Minibinder design against an anti-anti-sigma factor from Prauserella marina

Target sequence: METLVRGRGMFSITVAHTSTGCALVTVVGEIDAGSMIELGPELERLPDGVSTAVVVDLSRVPYCSCSGVGMFVELLSRTRHDGVPLALVIGTHAVRRAFEVLDVSRLFAIRDDHTSALSAVRMAA

Starting binder: PPRRRSAAERRRDNREIGRAFLTMIRRLYEARRRGDEELLEDMEPFDPSRLVRFFLRFLRRVASQ

The predicted pose of the binder on its target:
């Protein structure tokens, strides 16, 4: 545990803006009802009116609940409404499967790392 | 600027997203009926209310467009 909130649970979210204007959201830890209390408000700020694209990096997320998948579908609806491309970085089998069994994978640009996700949203812009 | 979408594109996106929410909800109920513990792992007791609330937020946004 190198950079994360300590205490009763480990979950972190950071938001950075790339030099090209993309909002890069990095999530570490499990996405469940508890962590969504912290993650939900941060995602509600997106699209933020200035970013040209959004990338959510879930490569350090080992588990995502079904309601967590729904949260990302709702984010997708907002980014599409504003014409802001969205890509997800998914690195674990468990999270990929959650999106697959809920039949929403095809809605998203899903990539293995944030570099390819950034490339994907630049092409879509 | 990242947004230049036609009304037709917005309607198509809204239908696709709405269908996705309905499909997710249906798959949860199908998984419950089959006893698919993998999909239902953190839903004991079975409670789709959080997913439904995201769907309702989506619907309210569409209605305000």
């Amino acid at each position: 545990m190198e950079t994360l909130v300590r205490g009763r649970g480990m979950f972190s979210i950071t938001v950075a803006h790339t030099s090209t204007g993309c909002a890069l959201v990095t999530v570490v830890g499990e996405i469940d009802a508890g962590s969504m209390i912290e993650l939900g408000p941060e995602l509600e700020r997106l699209p933020d009116g200035v970013s040209t694209a959004v990338v959510v990096d879930l490569s350090r997320v080992p588990y995502c609940s079904c309601s967590g998948v729904g949260m990302f579908v709702e984010l997708l609806s907002r980014t599409r409404h504003d014409g802001v491309p969205l890509a997800l970085v998914i690195g674990t089998h468990a999270v990929r499967r959650a999106f697959e069994v809920l039949d929403v994978s095809r809605l998203f640009a899903i990539r293995d790392d944030h570099t390819s996700a950034l490339s994907a949203v630049r092409m879509a812009a | 600027p990242p947004r230049r979408r036609s009304a037709a594109e917005r309607r198509r996106d809204n239908r696709e997203i709405g269908r996705a929410f309905l499909t997710m909800i249906r798959r949860l109920y199908e998984a419950r009926r089959r006893g698919d513990e993998e999909l239902l792992e953190d839903m004991e007791p079975f409670d789709p209310s959080r997913l439904v609330r995201f769907f309702l937020r989506f619907l309210r946004r569409v209605a305000s467009q």

Every structure and effect described here is computed, not measured.

Step 1. With L28→I, R50→K and R61→H, would the starting binder lose predicted grip? Result: Yes, it would loosen. In binder helix 3, H61 gives up arginine's salt bridge to target E74 and hydrogen bond to S77, while K50 loses target A33. I28 keeps leucine's contacts. The starting design remains the incumbent.

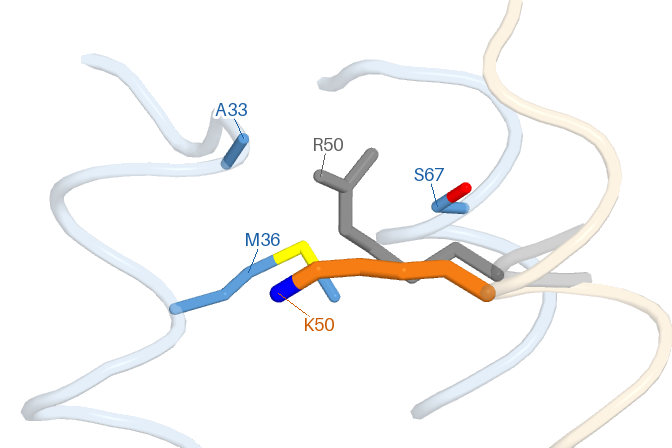
R50→K near target A33, M36 and S67, with the old side chain gray, the new one orange and target residues blue. Throughout, dashed lines are the polar contacts of just the one model drawn; the description keeps to bonds found in a majority of the models.

Step 2. Is the R10→P, E16→D, M43→K variant predicted to bind more tightly than the incumbent? Result: No, essentially unchanged, so it is not kept. In binder helix 1, D16 preserves the salt bridge to target R80, suggesting that a shorter acid suffices. Binder K43 pairs with target E30, without net benefit.

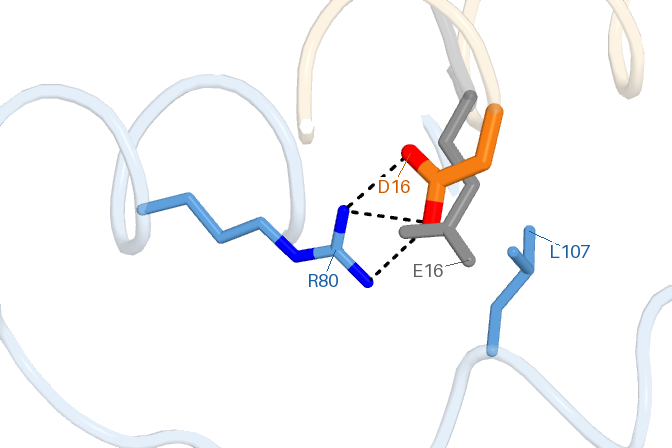
E16→D beside target R80 and L107.

Step 3. What is the predicted effect of E38→Q and L51→K on binding? Result: Strongly negative, with no reliable placement on the target. Binder Q38 lacks the charge that paired with target R97, and K51 may bring a poorly tolerated charge near target C66 and G70.

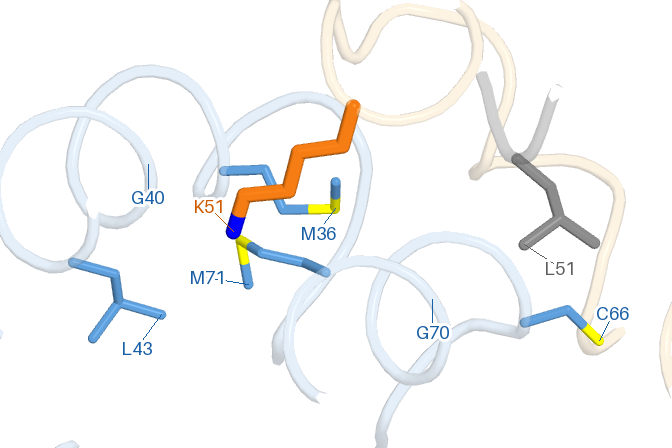
L51→K, overlaid on the earlier pose, near target M36, C66, G70 and M71.

Step 4. Is T23→K with R57→N a predicted gain, loss or neutral change? Result: Loss. Binder K23 gains a salt bridge to target D103, but uncharged N57 forfeits those to target E44 and E74. Binder R27 also loses some contact with that D103, so the cause is unresolved.

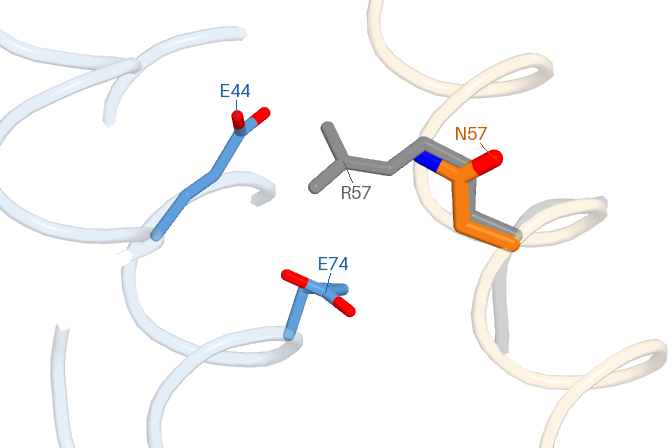
R57→N beside target E44 and E74.

Step 5. Is the E16→A, F21→V variant predicted to bind worse than the incumbent? Result: Yes, far worse, with no dependable binding arrangement. Binder helix 1 gives up both the acid facing target R80 and the ring lying against target V73 and E74. Either could matter.

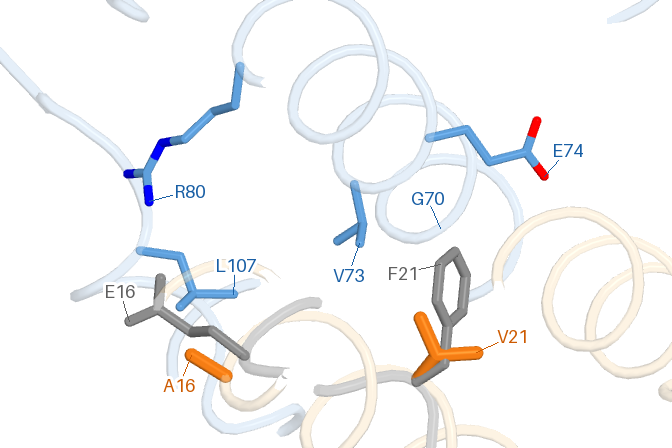
F21→V and E16→A near target V73, E74, R80 and L107.

Step 6. Is P2→Q with R61→E a predicted upgrade? Result: No, a downgrade. Binder Q2 only grazes the target. Reversing the charge at binder position 61 removes the bonds to target E74 and S77, and the nearby positive R78 apparently offers little compensation.

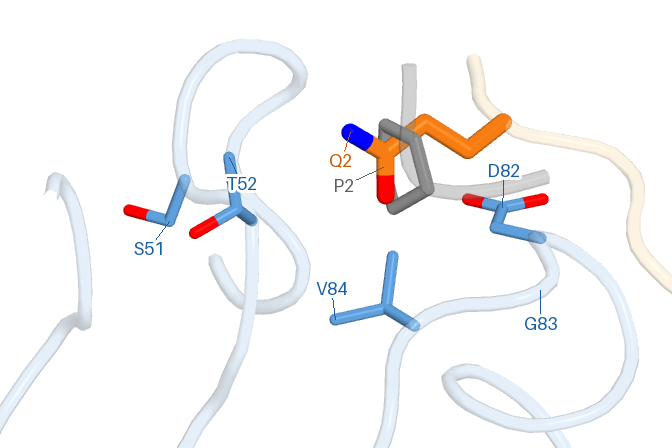
P2→Q near target T52, D82, G83 and V84.

Step 7. Would R5→V and Q65→D loosen the modelled grip? Result: No, it would tighten, and this becomes the incumbent. Binder V5 drops a hydrogen bond to target R80's backbone, while D65 keeps one to target H81. Binder R3 gains a backbone hydrogen bond with target G83, and binder R10 settles against H81. These indirect gains may explain the improvement.

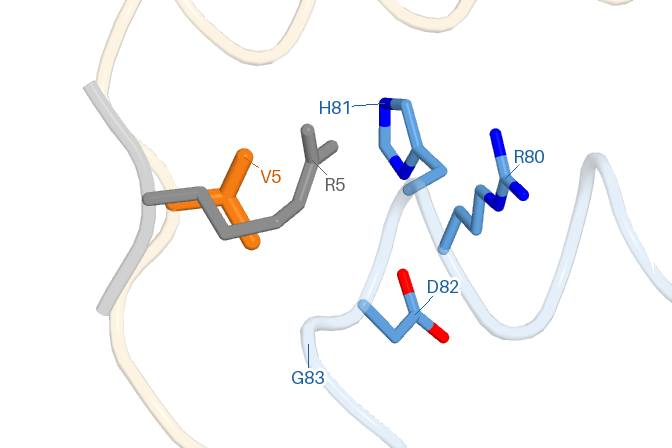
R5→V beside target R80, H81, D82 and G83.

Step 8. Is the P1→A, F58→I variant predicted to bind more tightly? Result: No, far more weakly. Binder position 1 stays marginal, but I58 hardly reaches target S77, where the ring rested. Binder R50 and F54 lose contacts too, suggesting that the ring helps seat helix 3.

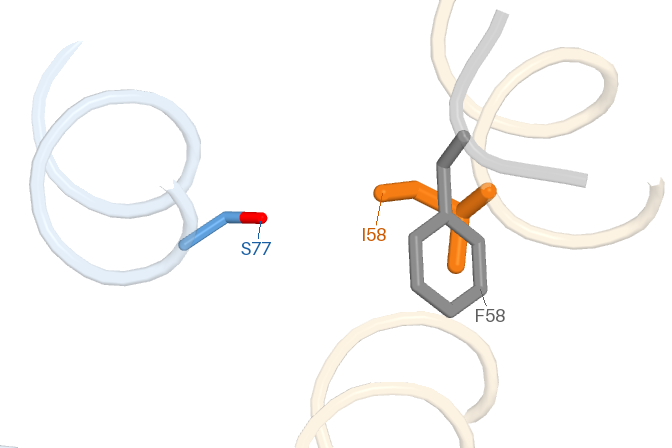
F58→I beside target S77, with the old binder overlaid on the new pose.

Step 9. What do I17→A, L28→M and D42→F do to predicted binding? Result: The effect is positive, and all three carry forward. In binder helix 2, F42 replaces a weakly engaged acid, nestles among target Y63, A94, R97, A98 and V101, and forms backbone hydrogen bonds. Covering this largely nonpolar patch plausibly outweighs binder A17's lost contacts with target V73 and L76. Binder M28 still meets target C66.

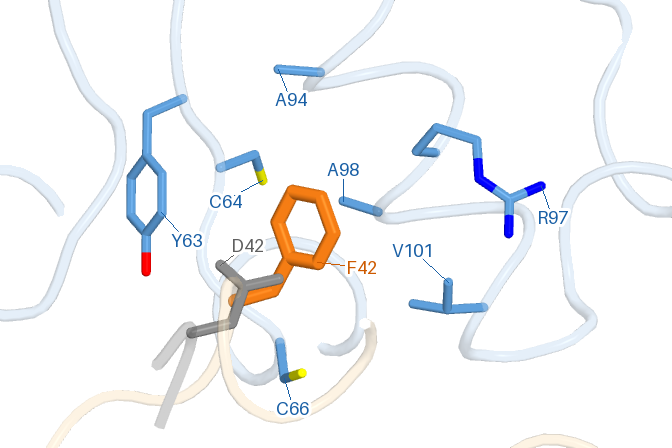
D42→F among target Y63, C66, A94, R97, A98 and V101.

Step 10. Is R10→I with E44→K a predicted gain, loss or neutral change? Result: A large loss, leaving the complex uncertain. Binder R10 had hydrogen-bonded to target H81, and the binder's loop residue E44 to target A33 and S65. Although lysine removes a like charge beside target D32, that does not rescue the pair.

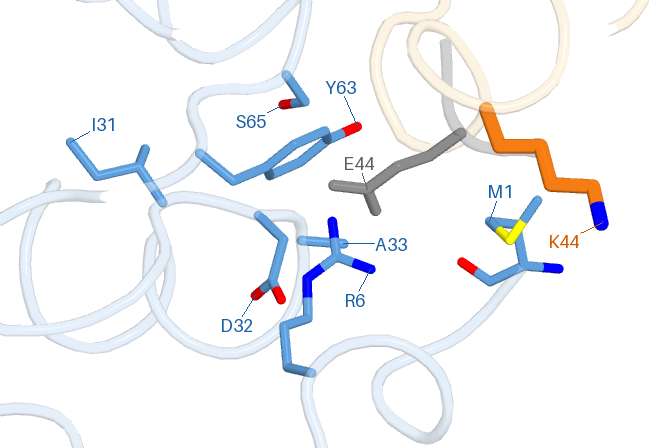
E44→K, overlaid on the earlier pose, near target D32, A33, Y63 and S65.

Step 11. Is the A17→I, R27→L variant predicted to bind worse? Result: Yes, worse. Binder I17 recovers its original contacts, but L27, though still touching target L102, cannot form arginine's salt bridge to D103 or hydrogen bond to V101's backbone. Those polar losses are the likelier cause.

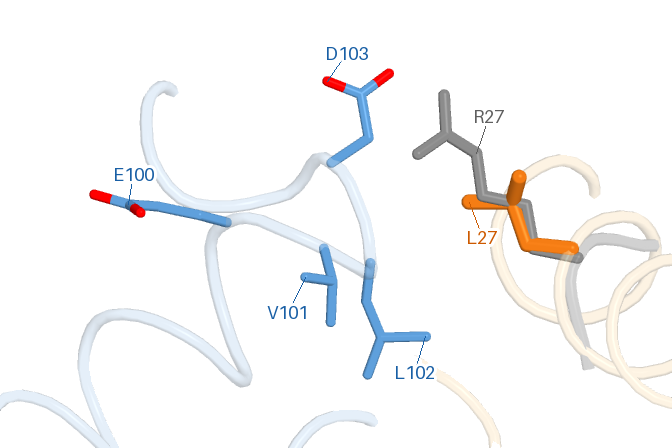
R27→L beside target E100, V101, L102 and D103.

Step 12. Are V5→I, F21→Y and R27→A together a predicted upgrade? Result: No, a steep downgrade, with no trustworthy docking. Binder A27 again removes the charge facing target D103, and Y21 adds a hydroxyl that may fit poorly near target G70 and V73. Binder position 5 was only peripheral.

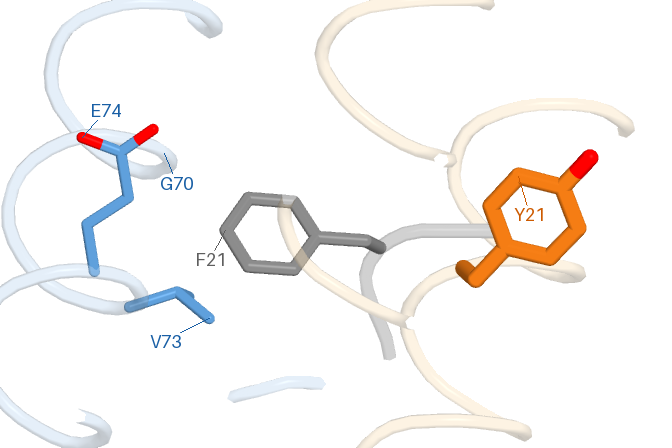
F21→Y beside target G70, V73 and E74.

Step 13. Would D13→T, E16→H and R61→Y loosen the modelled grip? Result: Yes, sharply, and the binder's position becomes uncertain. It loses the acids facing target R80 along with the arginine paired with target E74, so charge pairing probably suffers on both helices 1 and 3.

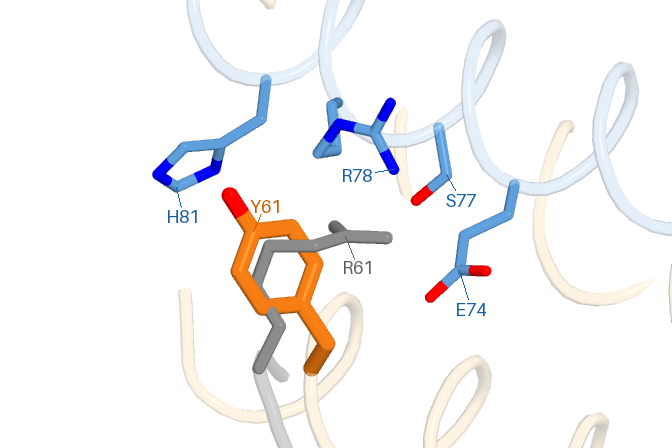
R61→Y near target E74, S77, R78 and H81.

Step 14. Is the A17→M, L51→M, F58→V variant predicted to bind more tightly? Result: No, far more weakly. Binder M17 reaches target L76 and S77, but M51 and V58 hold no lasting contact. Binder D47 and R50 also release target S67, again suggesting a poorly seated helix 3.

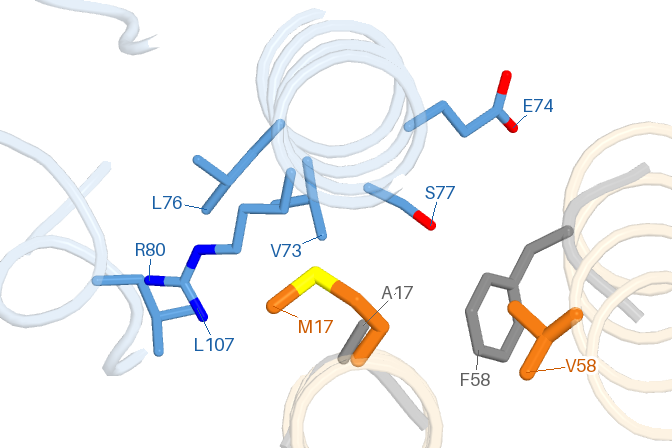
A17→M and F58→V near target V73, L76 and S77.

Step 15. What is the predicted effect of L51→V and F54→Q? Result: Positive, giving a new incumbent. Binder V51 touches target S67 instead of G70. Binder Q54 gives up target M36 and M71 but hydrogen-bonds to S67's backbone, and binder R57 regains its salt bridge to target E74. Smaller side chains may let helix 3 fit better, though neither mutation is tested alone.

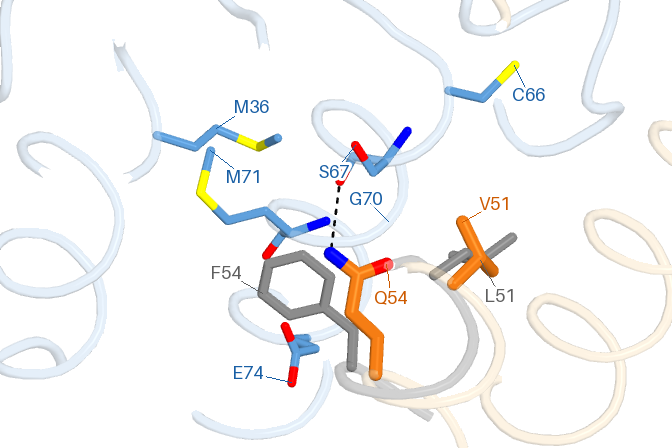
F54→Q and L51→V near target M36, S67, G70, M71 and E74.

Step 16. Is E44→P with R57→I a predicted gain, loss or neutral change? Result: Neutral, so the incumbent stays. Binder P44 retains only target S65, shedding both a hydrogen bond to A33 and the repulsion from D32. Binder I57 loses target E74, while binder R61 regains a hydrogen bond to target S77. These changes may cancel.

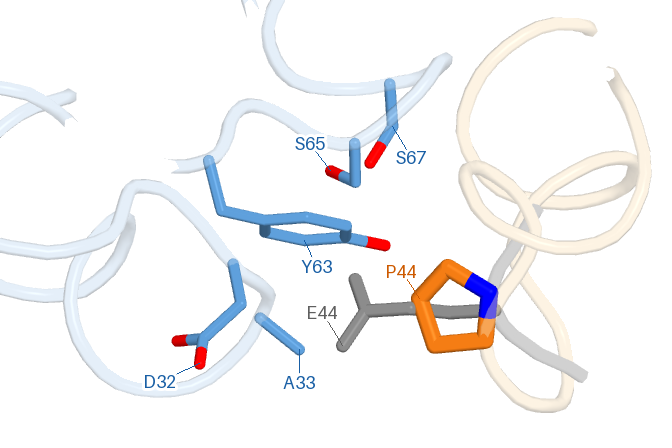
E44→P near target D32, A33, Y63 and S65.

Step 17. Is the E16→Q, F21→G, E44→L variant predicted to bind worse? Result: Yes, far worse, with no convincing bound arrangement. Binder Q16 cannot form a salt bridge with target R80, and L44 lacks a polar side chain for target A33. Glycine removes the binder's ring from target V73 and may destabilize helix 1.

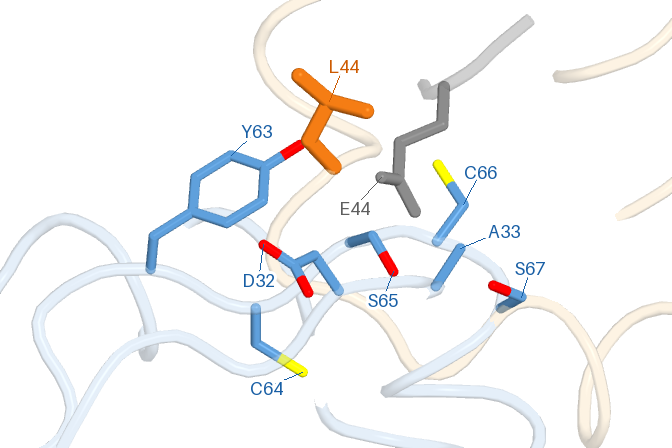
E44→L, overlaid on the earlier pose, near target D32, A33 and S65.

Step 18. Are R10→K, F58→L and R61→L together a predicted upgrade? Result: No, a large downgrade, with no credible placement. Binder K10 keeps its charge near target H81, but helix 3 loses both its ring against target S77 and its salt bridge from position 61 to target E74, echoing earlier losses.

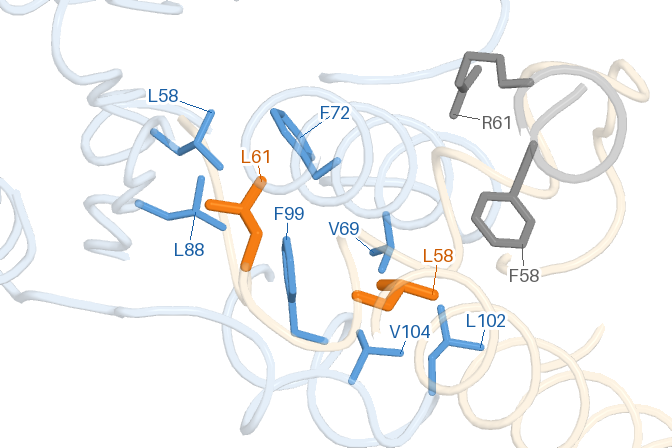
R61→L and F58→L, overlaid on the earlier pose, with target residues including V69, F72, L102 and V104.

Step 19. Would F42→L and E44→L loosen the modelled grip? Result: Yes, it would loosen. Binder L42 merely brushes target Y63 and V101, and L44 loses target D32, A33 and S65. Since position 44 accepted proline, the missing ring is the stronger suspect.

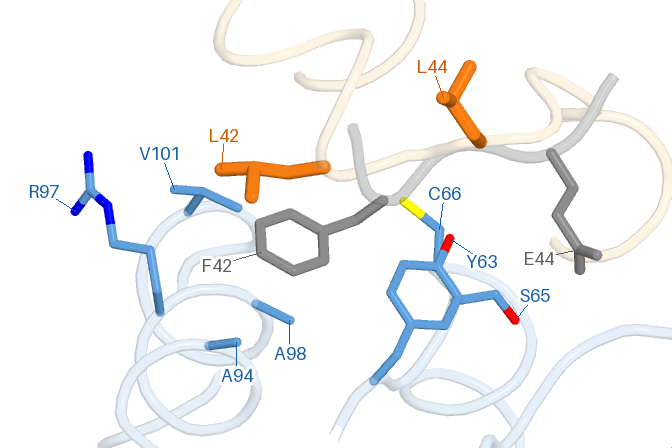
F42→L and E44→L near target Y63, S65, A94, R97, A98 and V101.

The best design comes from step 15 and is predicted to bind far better than the start. It carries R5→V, I17→A, L28→M, D42→F, L51→V, F54→Q and Q65→D.

Final binder: PPRRVSAAERRRDNREAGRAFLTMIRRMYEARRRGDEELLEFMEPFDPSRVVRQFLRFLRRVASD

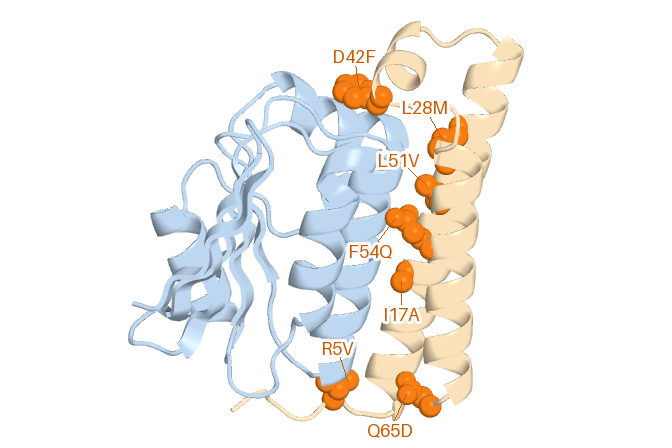
The final complex, with the target pale blue, the binder pale orange and side chains differing from the start as orange spheres.

What does this target want? Mutations always came in groups, so individual preferences are inferences. The predictions favor phenylalanine at binder position 21 against target V73 and E74, at 42 in the patch between target Y63 and V101, and at 58 against target S77. Nonpolar binder M24 rests against target G70, V73, L102 and V104, though it was never varied.

They also favor complementary charges: an acid at binder 16 for target R80, arginine at 27 for target D103, and arginine at 61 for target E74. Binder E38 pairs with target R97, with thinner evidence for its importance, while binder R57 appears more replaceable. Near target S67, compact valine at binder 51 and hydrogen-bonding glutamine at 54 do well together.

The predictions argue against replacing the three rings, removing the charges at binder 16, 27 or 61, lengthening position 51, or placing lysine or leucine at binder 44.